The target is a thiamine-binding protein domain-containing protein from Acidaminobacter.

Target sequence: MSSMGKAAGLVGAQVIFTPVQTSDVEAAVESALKVIHEFPLSIETNAMATLIRGDLETILDMVSALYKAMDSQGVFTLDIRLSNTCGI

Starting nanobody binder, numbered sequentially along the chain: QVQLQESGGGLVQSGGSLRLSCAASRNIDSLFAMGWYRQAPGNQRELVASIGGTRYKKYVDSVKGRFTISRDIAENTVYLQMNSLNPEDTAVYYCKGDGIGGFEEVDYWGKGTQVTVSS

All structures and outcomes here are computed, and none comes from a binding experiment.

What does Ser30→Glu + Gly53→Tyr do to the starting design, the first template?

Prediction: A large loss. In the template, Ser30 in CDR1 grazes the target's Lys68 and Ala69, and Gly53 in CDR2 grazes its Phe39. The mutant has no reliable pose. Tyrosine may be too bulky for a site that holds glycine, though either substitution could be responsible.

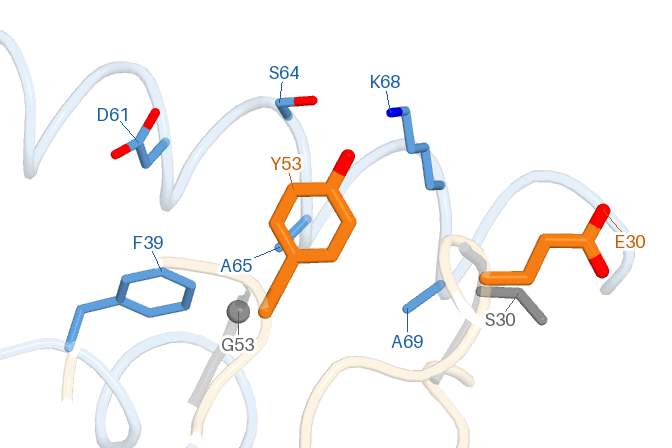
Gly53→Tyr + Ser30→Glu on the template's pose near target Phe39, Lys68 and Ala69, with old side chains gray, new ones orange and target residues blue. The close-ups each come from a single predicted structure, whose polar contacts are dashed; only those that persist from model to model count as bonds in the text.

How does Ser30→Gln + Arg55→Gln + Phe103→Ser fare?

Prediction: It ranks far lower, with no dependable pose. Besides altering the lightly engaged Ser30, it removes the salt bridge from Arg55 to target Asp61 and the CDR3 ring that rests against target Phe17, Pro19, Ala28 and Met70. Small, polar serine probably cannot fill that hydrophobic patch.

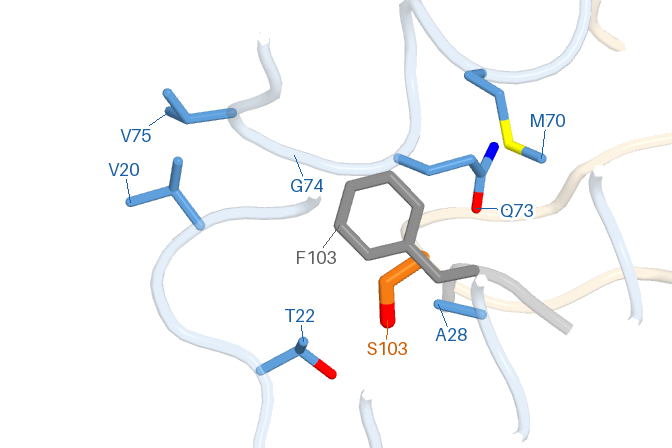
Phe103→Ser on the template's pose, near target Ala28, Met70 and Gln73.

What follows from Phe32→Val + Gly52→Lys?

Prediction: Binding is predicted to weaken sharply, and the binder cannot be placed with confidence. Phe32 in CDR1 covers target Val35, Glu38 and Ala69, which valine may be too short to reach. Lysine may also crowd the spot where Gly52 skims target Glu38 and Phe39.

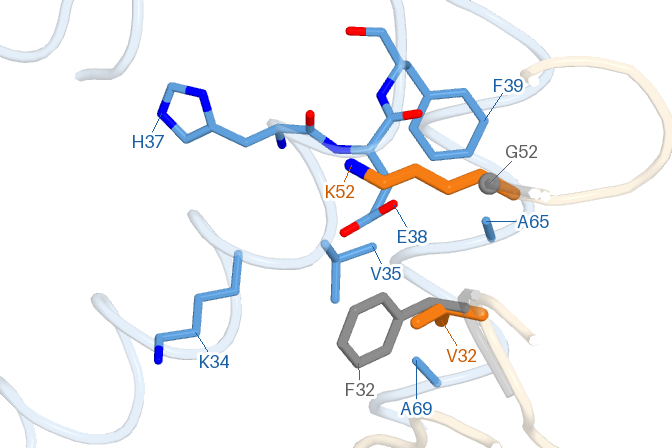
Phe32→Val + Gly52→Lys on the template's pose, near target Val35, Glu38 and Phe39.

What is the effect of Asp98→Arg + Gly101→Glu, both in CDR3?

Prediction: The mutant outperforms the template in silico and replaces it. Asp98 has no lasting target contact, whereas the longer, positive arginine forms a salt bridge with target Glu38. Position 101 gives up a backbone hydrogen bond to target Gln73 and only brushes it, so the new charge pair is the likelier source of the gain.

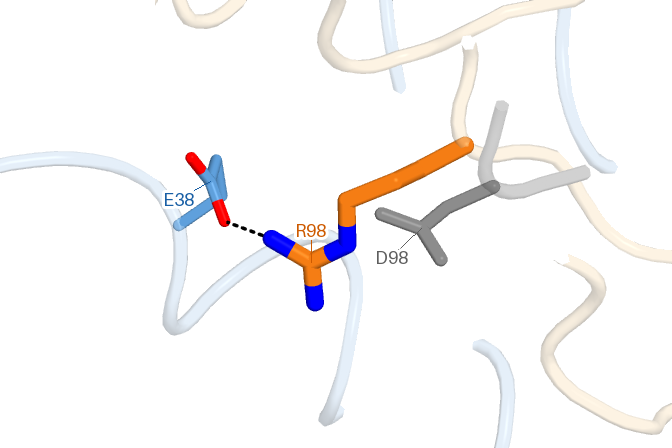
Asp98→Arg beside target Glu38.

Where does Phe32→Ile + Gly53→Lys + Ile100→Val rank?

Prediction: Lower, and the binder adopts a different pose. Ile100 in CDR3 sits against target Ser31, Val35, Met70 and Gln73, but Val100 meets His37 instead. Position 32 leaves target Val35 and Ala69 for Lys34 and His37, and Lys53 makes a backbone hydrogen bond with target Glu38. The smaller hydrophobic side chains may anchor the original pose less well.

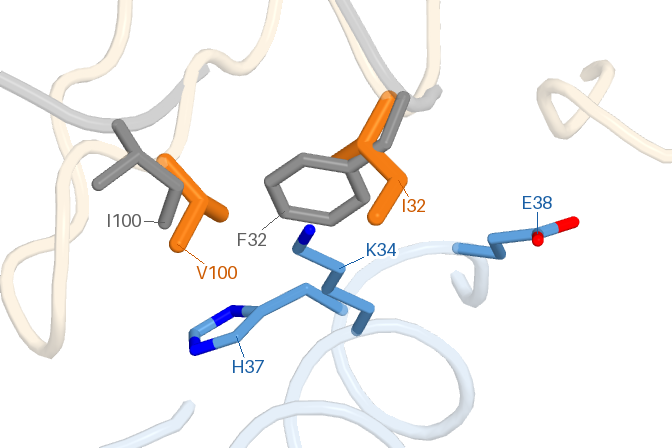
Phe32→Ile + Ile100→Val near target Lys34, His37 and Glu38, with the template laid onto the new pose.

What about Phe32→Leu + Thr54→Arg + Glu104→Asn?

Prediction: The combination is predicted to be strongly deleterious and yields no trustworthy pose. In the template, Thr54 in CDR2 hydrogen-bonds to target Asp61, while Glu104 only grazes target Ser31. Arginine suits an aspartate in charge but may not fit here, and losing the ring at 32 could also contribute.

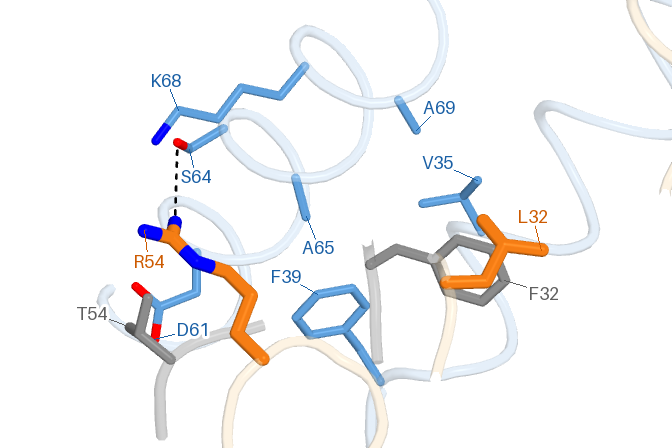
Phe32→Leu + Thr54→Arg near target Val35, Phe39 and Asp61.

How does Phe32→His + Gly52→Val + Thr54→Asn compare?

Prediction: A gain, making this the new template. Val52 leans on target Glu38 and Phe39, which glycine hardly reached. His32 keeps a ring against target Val35 and Glu38 but drops Ala69, and Asn54 retains only the backbone bond to target Asp61. The binder's Ala33 loses contact with Glu38, and its Glu105 now lies near that like charge. Valine's added packing plausibly outweighs these costs, but its effect is not isolated.

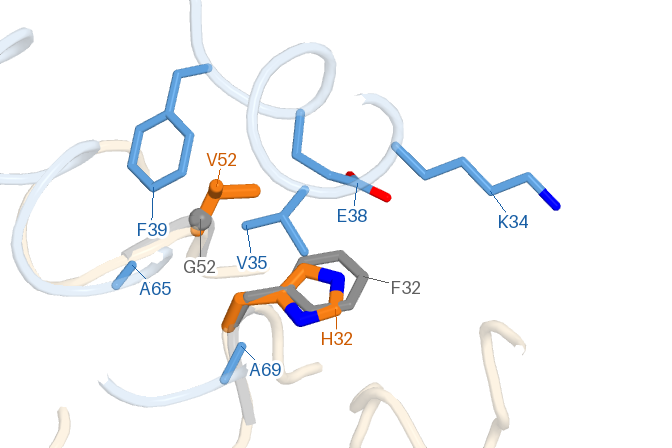
Phe32→His + Gly52→Val near target Val35, Glu38 and Phe39.

What happens with Gly53→Thr + Arg55→Lys + Tyr56→Glu in CDR2?

Prediction: It underperforms badly in silico. Arg55 now bridges to target Asp55, lies along Glu57 and Asp61, and makes a backbone bond with Asp61, whereas Lys55 merely brushes Glu57. The binder's Asn54 also loses its bond to Asp61. Thr53 presses on target Phe39 and may push the loop away. Glu56 still meets target Pro40, as tyrosine did, but brings negative charge to an acidic area.

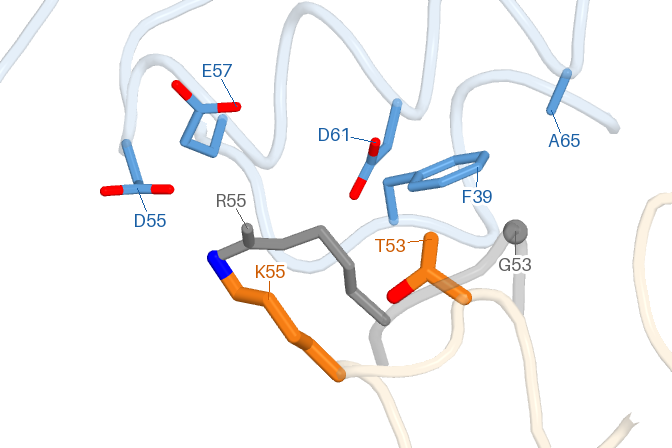
Arg55→Lys + Gly53→Thr near target Phe39, Asp55, Glu57 and Asp61.

And with Arg55→Lys + Tyr56→Val + Glu101→Lys?

Prediction: This mutant ranks lower. Lys55 leaves the target's acidic residues for Pro40, Val56 has no consistent contact, and position 101 stays marginal. The binder's Lys57 gains a salt bridge with target Glu38, while its Asp29 loses one with Lys68. Keeping a positive charge at 55 appears insufficient to hold CDR2 in place.

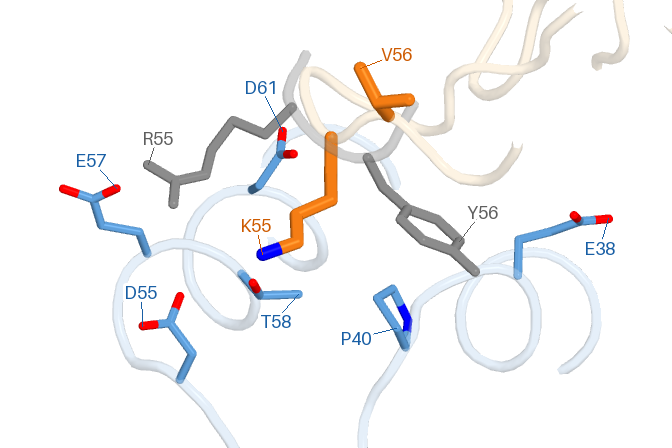
Arg55→Lys + Tyr56→Val near target Pro40, Asp55, Glu57 and Asp61.

What does Asp29→Asn + Arg98→Asn do?

Prediction: It is predicted to weaken binding. The neutral amides cannot keep the salt bridges from Asp29 to target Lys68 and from Arg98 to target Glu38. Asn29 hydrogen-bonds to target Ser72 instead, apparently too little to compensate, and Asn98 finds no steady partner.

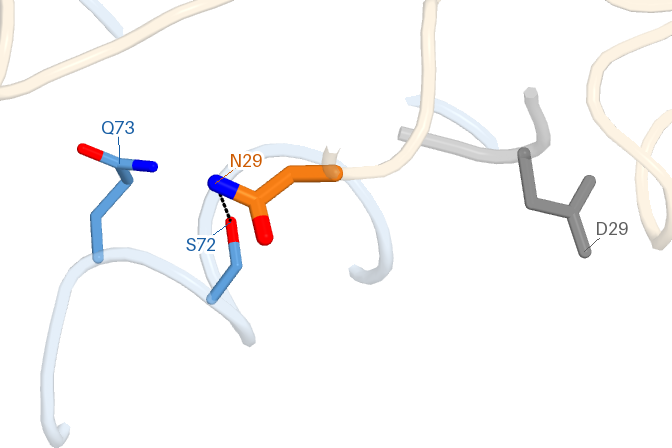
Asp29→Asn near target Ser72 and Gln73, with the template laid onto the new pose.

How does Gly102→Ala + Glu104→Ser fare in CDR3?

Prediction: The pair is predicted to be neutral, and the template stays. Position 102 bonds to target Gln73 through the backbone, which alanine does as readily as glycine. Position 104 only skims target Ser31 with either side chain.

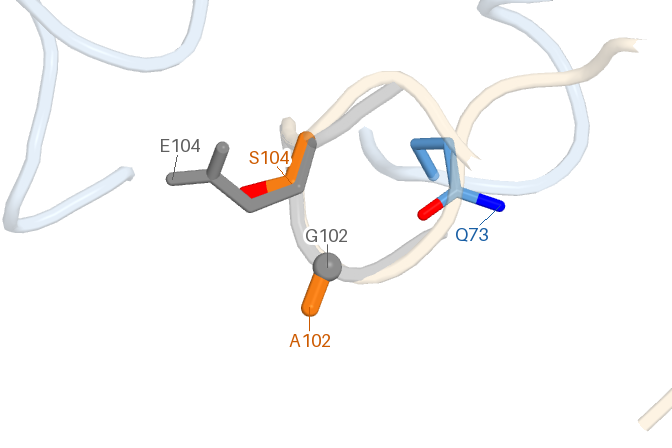
Gly102→Ala + Glu104→Ser, with target Gln73.

What comes of Ser30→Arg + Tyr56→Ser + Ile100→Tyr?

Prediction: A loss. Arg30 reaches target Ser72, and Ser56 still touches target Pro40. Tyr100 hydrogen-bonds to the backbone of target Ser31 but abandons isoleucine's contacts with Val35, Met70 and Gln73. The binder's Phe103 also leaves target Met70, suggesting that the large, polar ring disturbs the hydrophobic packing of CDR3.

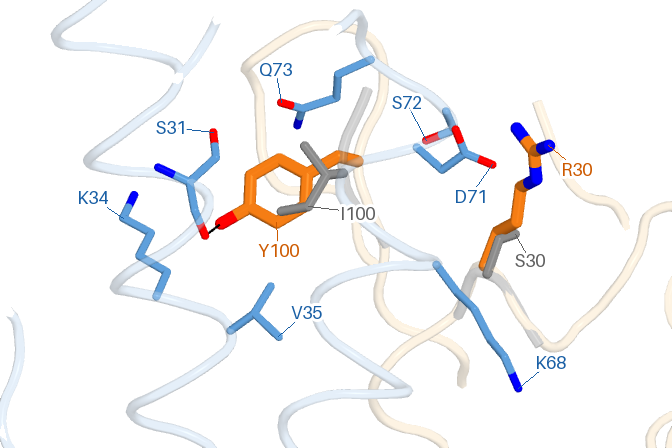
Ile100→Tyr + Ser30→Arg near target Ser31, Val35, Ser72 and Gln73.

Where does Val52→Arg + Arg55→Asn + Glu105→Asn rank?

Prediction: Far below the template, with no credible pose. The substitutions replace side chains that contact target Glu38 and Phe39, the acidic patch around Asp61, and Lys34, respectively. As with lysine earlier, a long, charged residue at 52 may not fit, although the other changes cloud the reading.

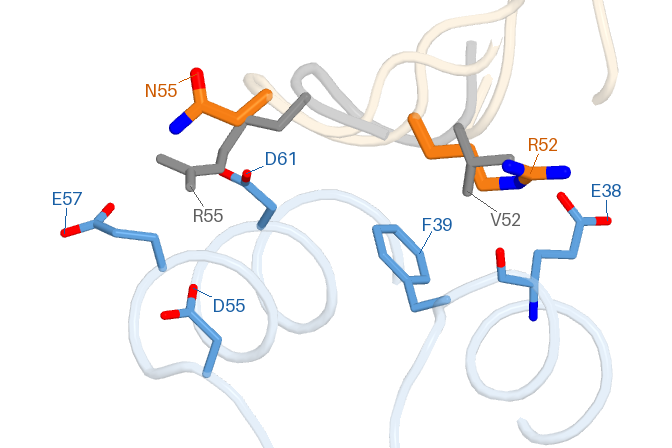
Val52→Arg + Arg55→Asn near target Glu38, Phe39, Asp55 and Asp61.

What is the effect of Ile100→Leu + Glu101→Arg + Phe103→Tyr?

Prediction: Essentially no change, so the template is kept. Leu100 holds target Ser31, Val35 and Gln73, exchanging Met70 for Ala69. Like phenylalanine, Tyr103 lies against target Ala27, Ala28 and Met70, and Arg101 stays peripheral. These similar shapes seem tolerated, even though the binder's Asp29 loses its salt bridge with target Lys68.

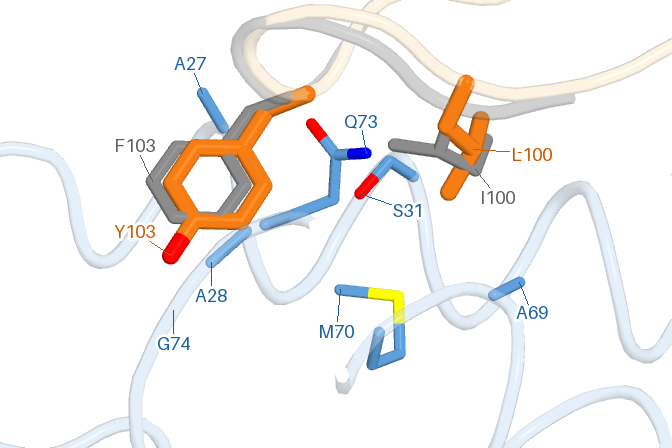
Phe103→Tyr + Ile100→Leu near target Ala28, Ser31, Met70 and Gln73.

How does Ser30→Ala + Gly102→Arg compare?

Prediction: It ranks about level and is not carried forward. Ala30 grazes target Lys68 and Ala69 just as serine does. Arg102 preserves the backbone bond to target Gln73, again suggesting that the side chain here matters little.

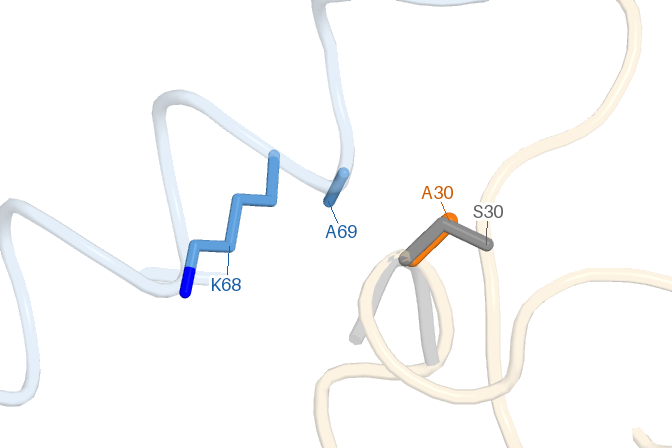
Ser30→Ala near target Lys68 and Ala69.

What about Ser30→His + Glu101→Thr + Phe103→Met?

Prediction: The mutant underperforms in silico. His30 settles against target Lys68 and Ala69, while the binder's Asp29 loses Lys68 and its His32 loses Glu38. Thr101 remains marginal. Met103 adds backbone bonds to target Ser31 and Gln73 but misses Thr22 and Met70, so a flexible chain may fill this site less well than a ring.

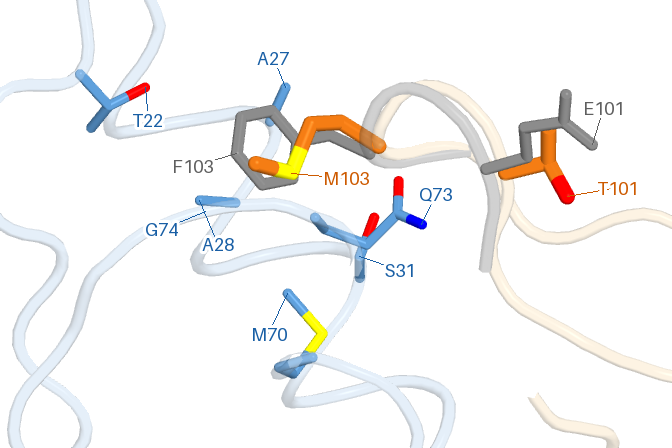
Phe103→Met + Glu101→Thr near target Thr22, Ala28, Met70 and Gln73.

What follows from Arg55→Leu + Glu105→Gln?

Prediction: The pair is predicted to be beneficial and becomes the template. Leu55 gives up the salt bridge with target Asp55 yet keeps the packing against Glu57 and Asp61 and the backbone bond, implying that fit matters more than charge here. Gln105 in CDR3 still rests on target Lys34, without placing a negative charge near Glu38. Either substitution could account for the gain.

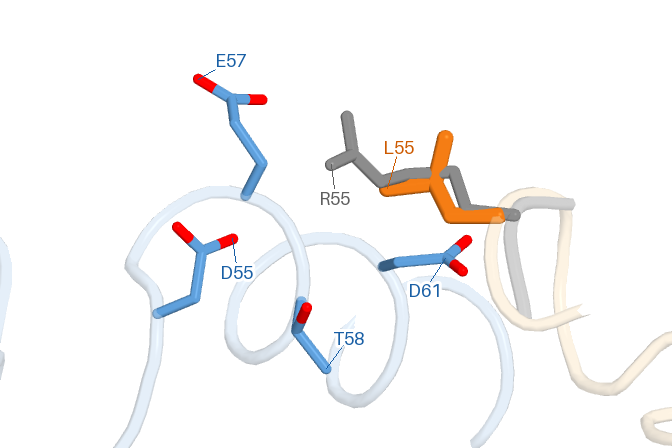
Arg55→Leu near target Asp55, Glu57, Thr58 and Asp61.

What does Gly53→Lys + Leu55→Phe do?

Prediction: Binding is predicted to weaken greatly, and no reliable pose emerges. Gly53 lies close to target Phe39, Asp61 and Ala65, probably leaving little room for lysine. A rigid ring at 55 may also fit against target Glu57 and Asp61 less well than leucine.

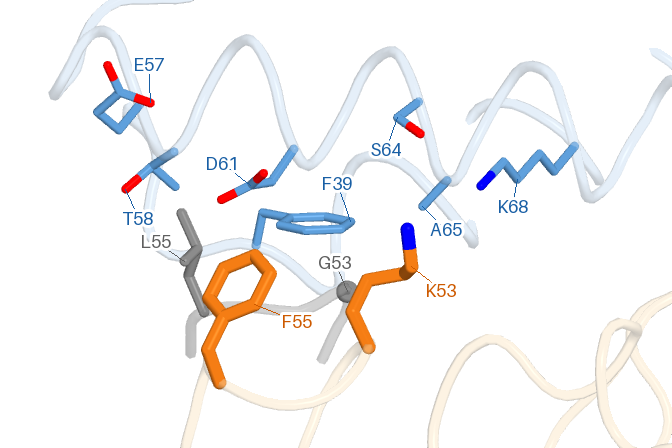
Leu55→Phe + Gly53→Lys near target Phe39, Glu57, Asp61 and Ala65.

The best design overall carries Phe32→His + Gly52→Val + Thr54→Asn + Arg55→Leu + Asp98→Arg + Gly101→Glu + Glu105→Gln. It ranks far higher than the start, with a confidently predicted interface.

Final sequence: QVQLQESGGGLVQSGGSLRLSCAASRNIDSLHAMGWYRQAPGNQRELVASIVGNLYKKYVDSVKGRFTISRDIAENTVYLQMNSLNPEDTAVYYCKGRGIEGFEQVDYWGKGTQVTVSS

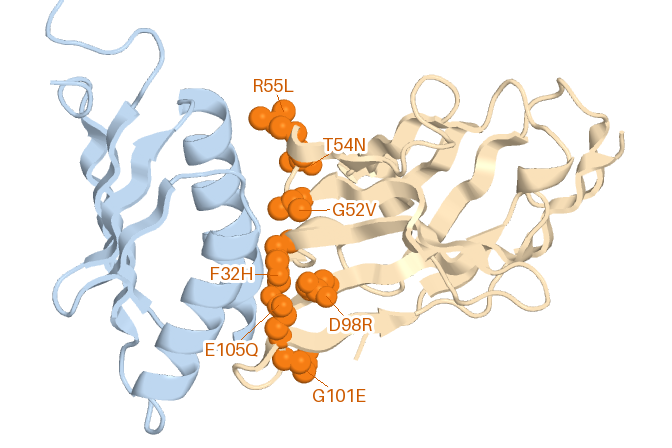
The final complex, with the target pale blue, the binder pale orange and side chains that differ from the start as orange spheres.

The predictions favor a binder that covers this mostly helical face with a hydrophobic CDR3: isoleucine or leucine at 100 against target Val35, and phenylalanine or tyrosine at 103 against target Ala28 and Met70. Backbone bonds to target Gln73 support this loop, while side chains at 101, 102 and 104 seem freer to vary. Arg98 pairs with target Glu38, and neutral Gln105 suits the spot by target Lys34.

In CDR1, the predictions favor a ring at 32 over target Val35 and a small residue at 30. Asp29 pairs with target Lys68, though that bridge appears dispensable. In CDR2, they favor compact Val52 against target Phe39, glycine at 53, Tyr56 on target Pro40, and Asn54 and Leu55 making backbone bonds with target Asp61.

Since every mutant combines substitutions, the cautions are inferences: avoid any side chain at 53, long charged residues at 52 or 54, loss of the ring at 32 or 103, and polar contacts gained at the expense of hydrophobic packing at 100.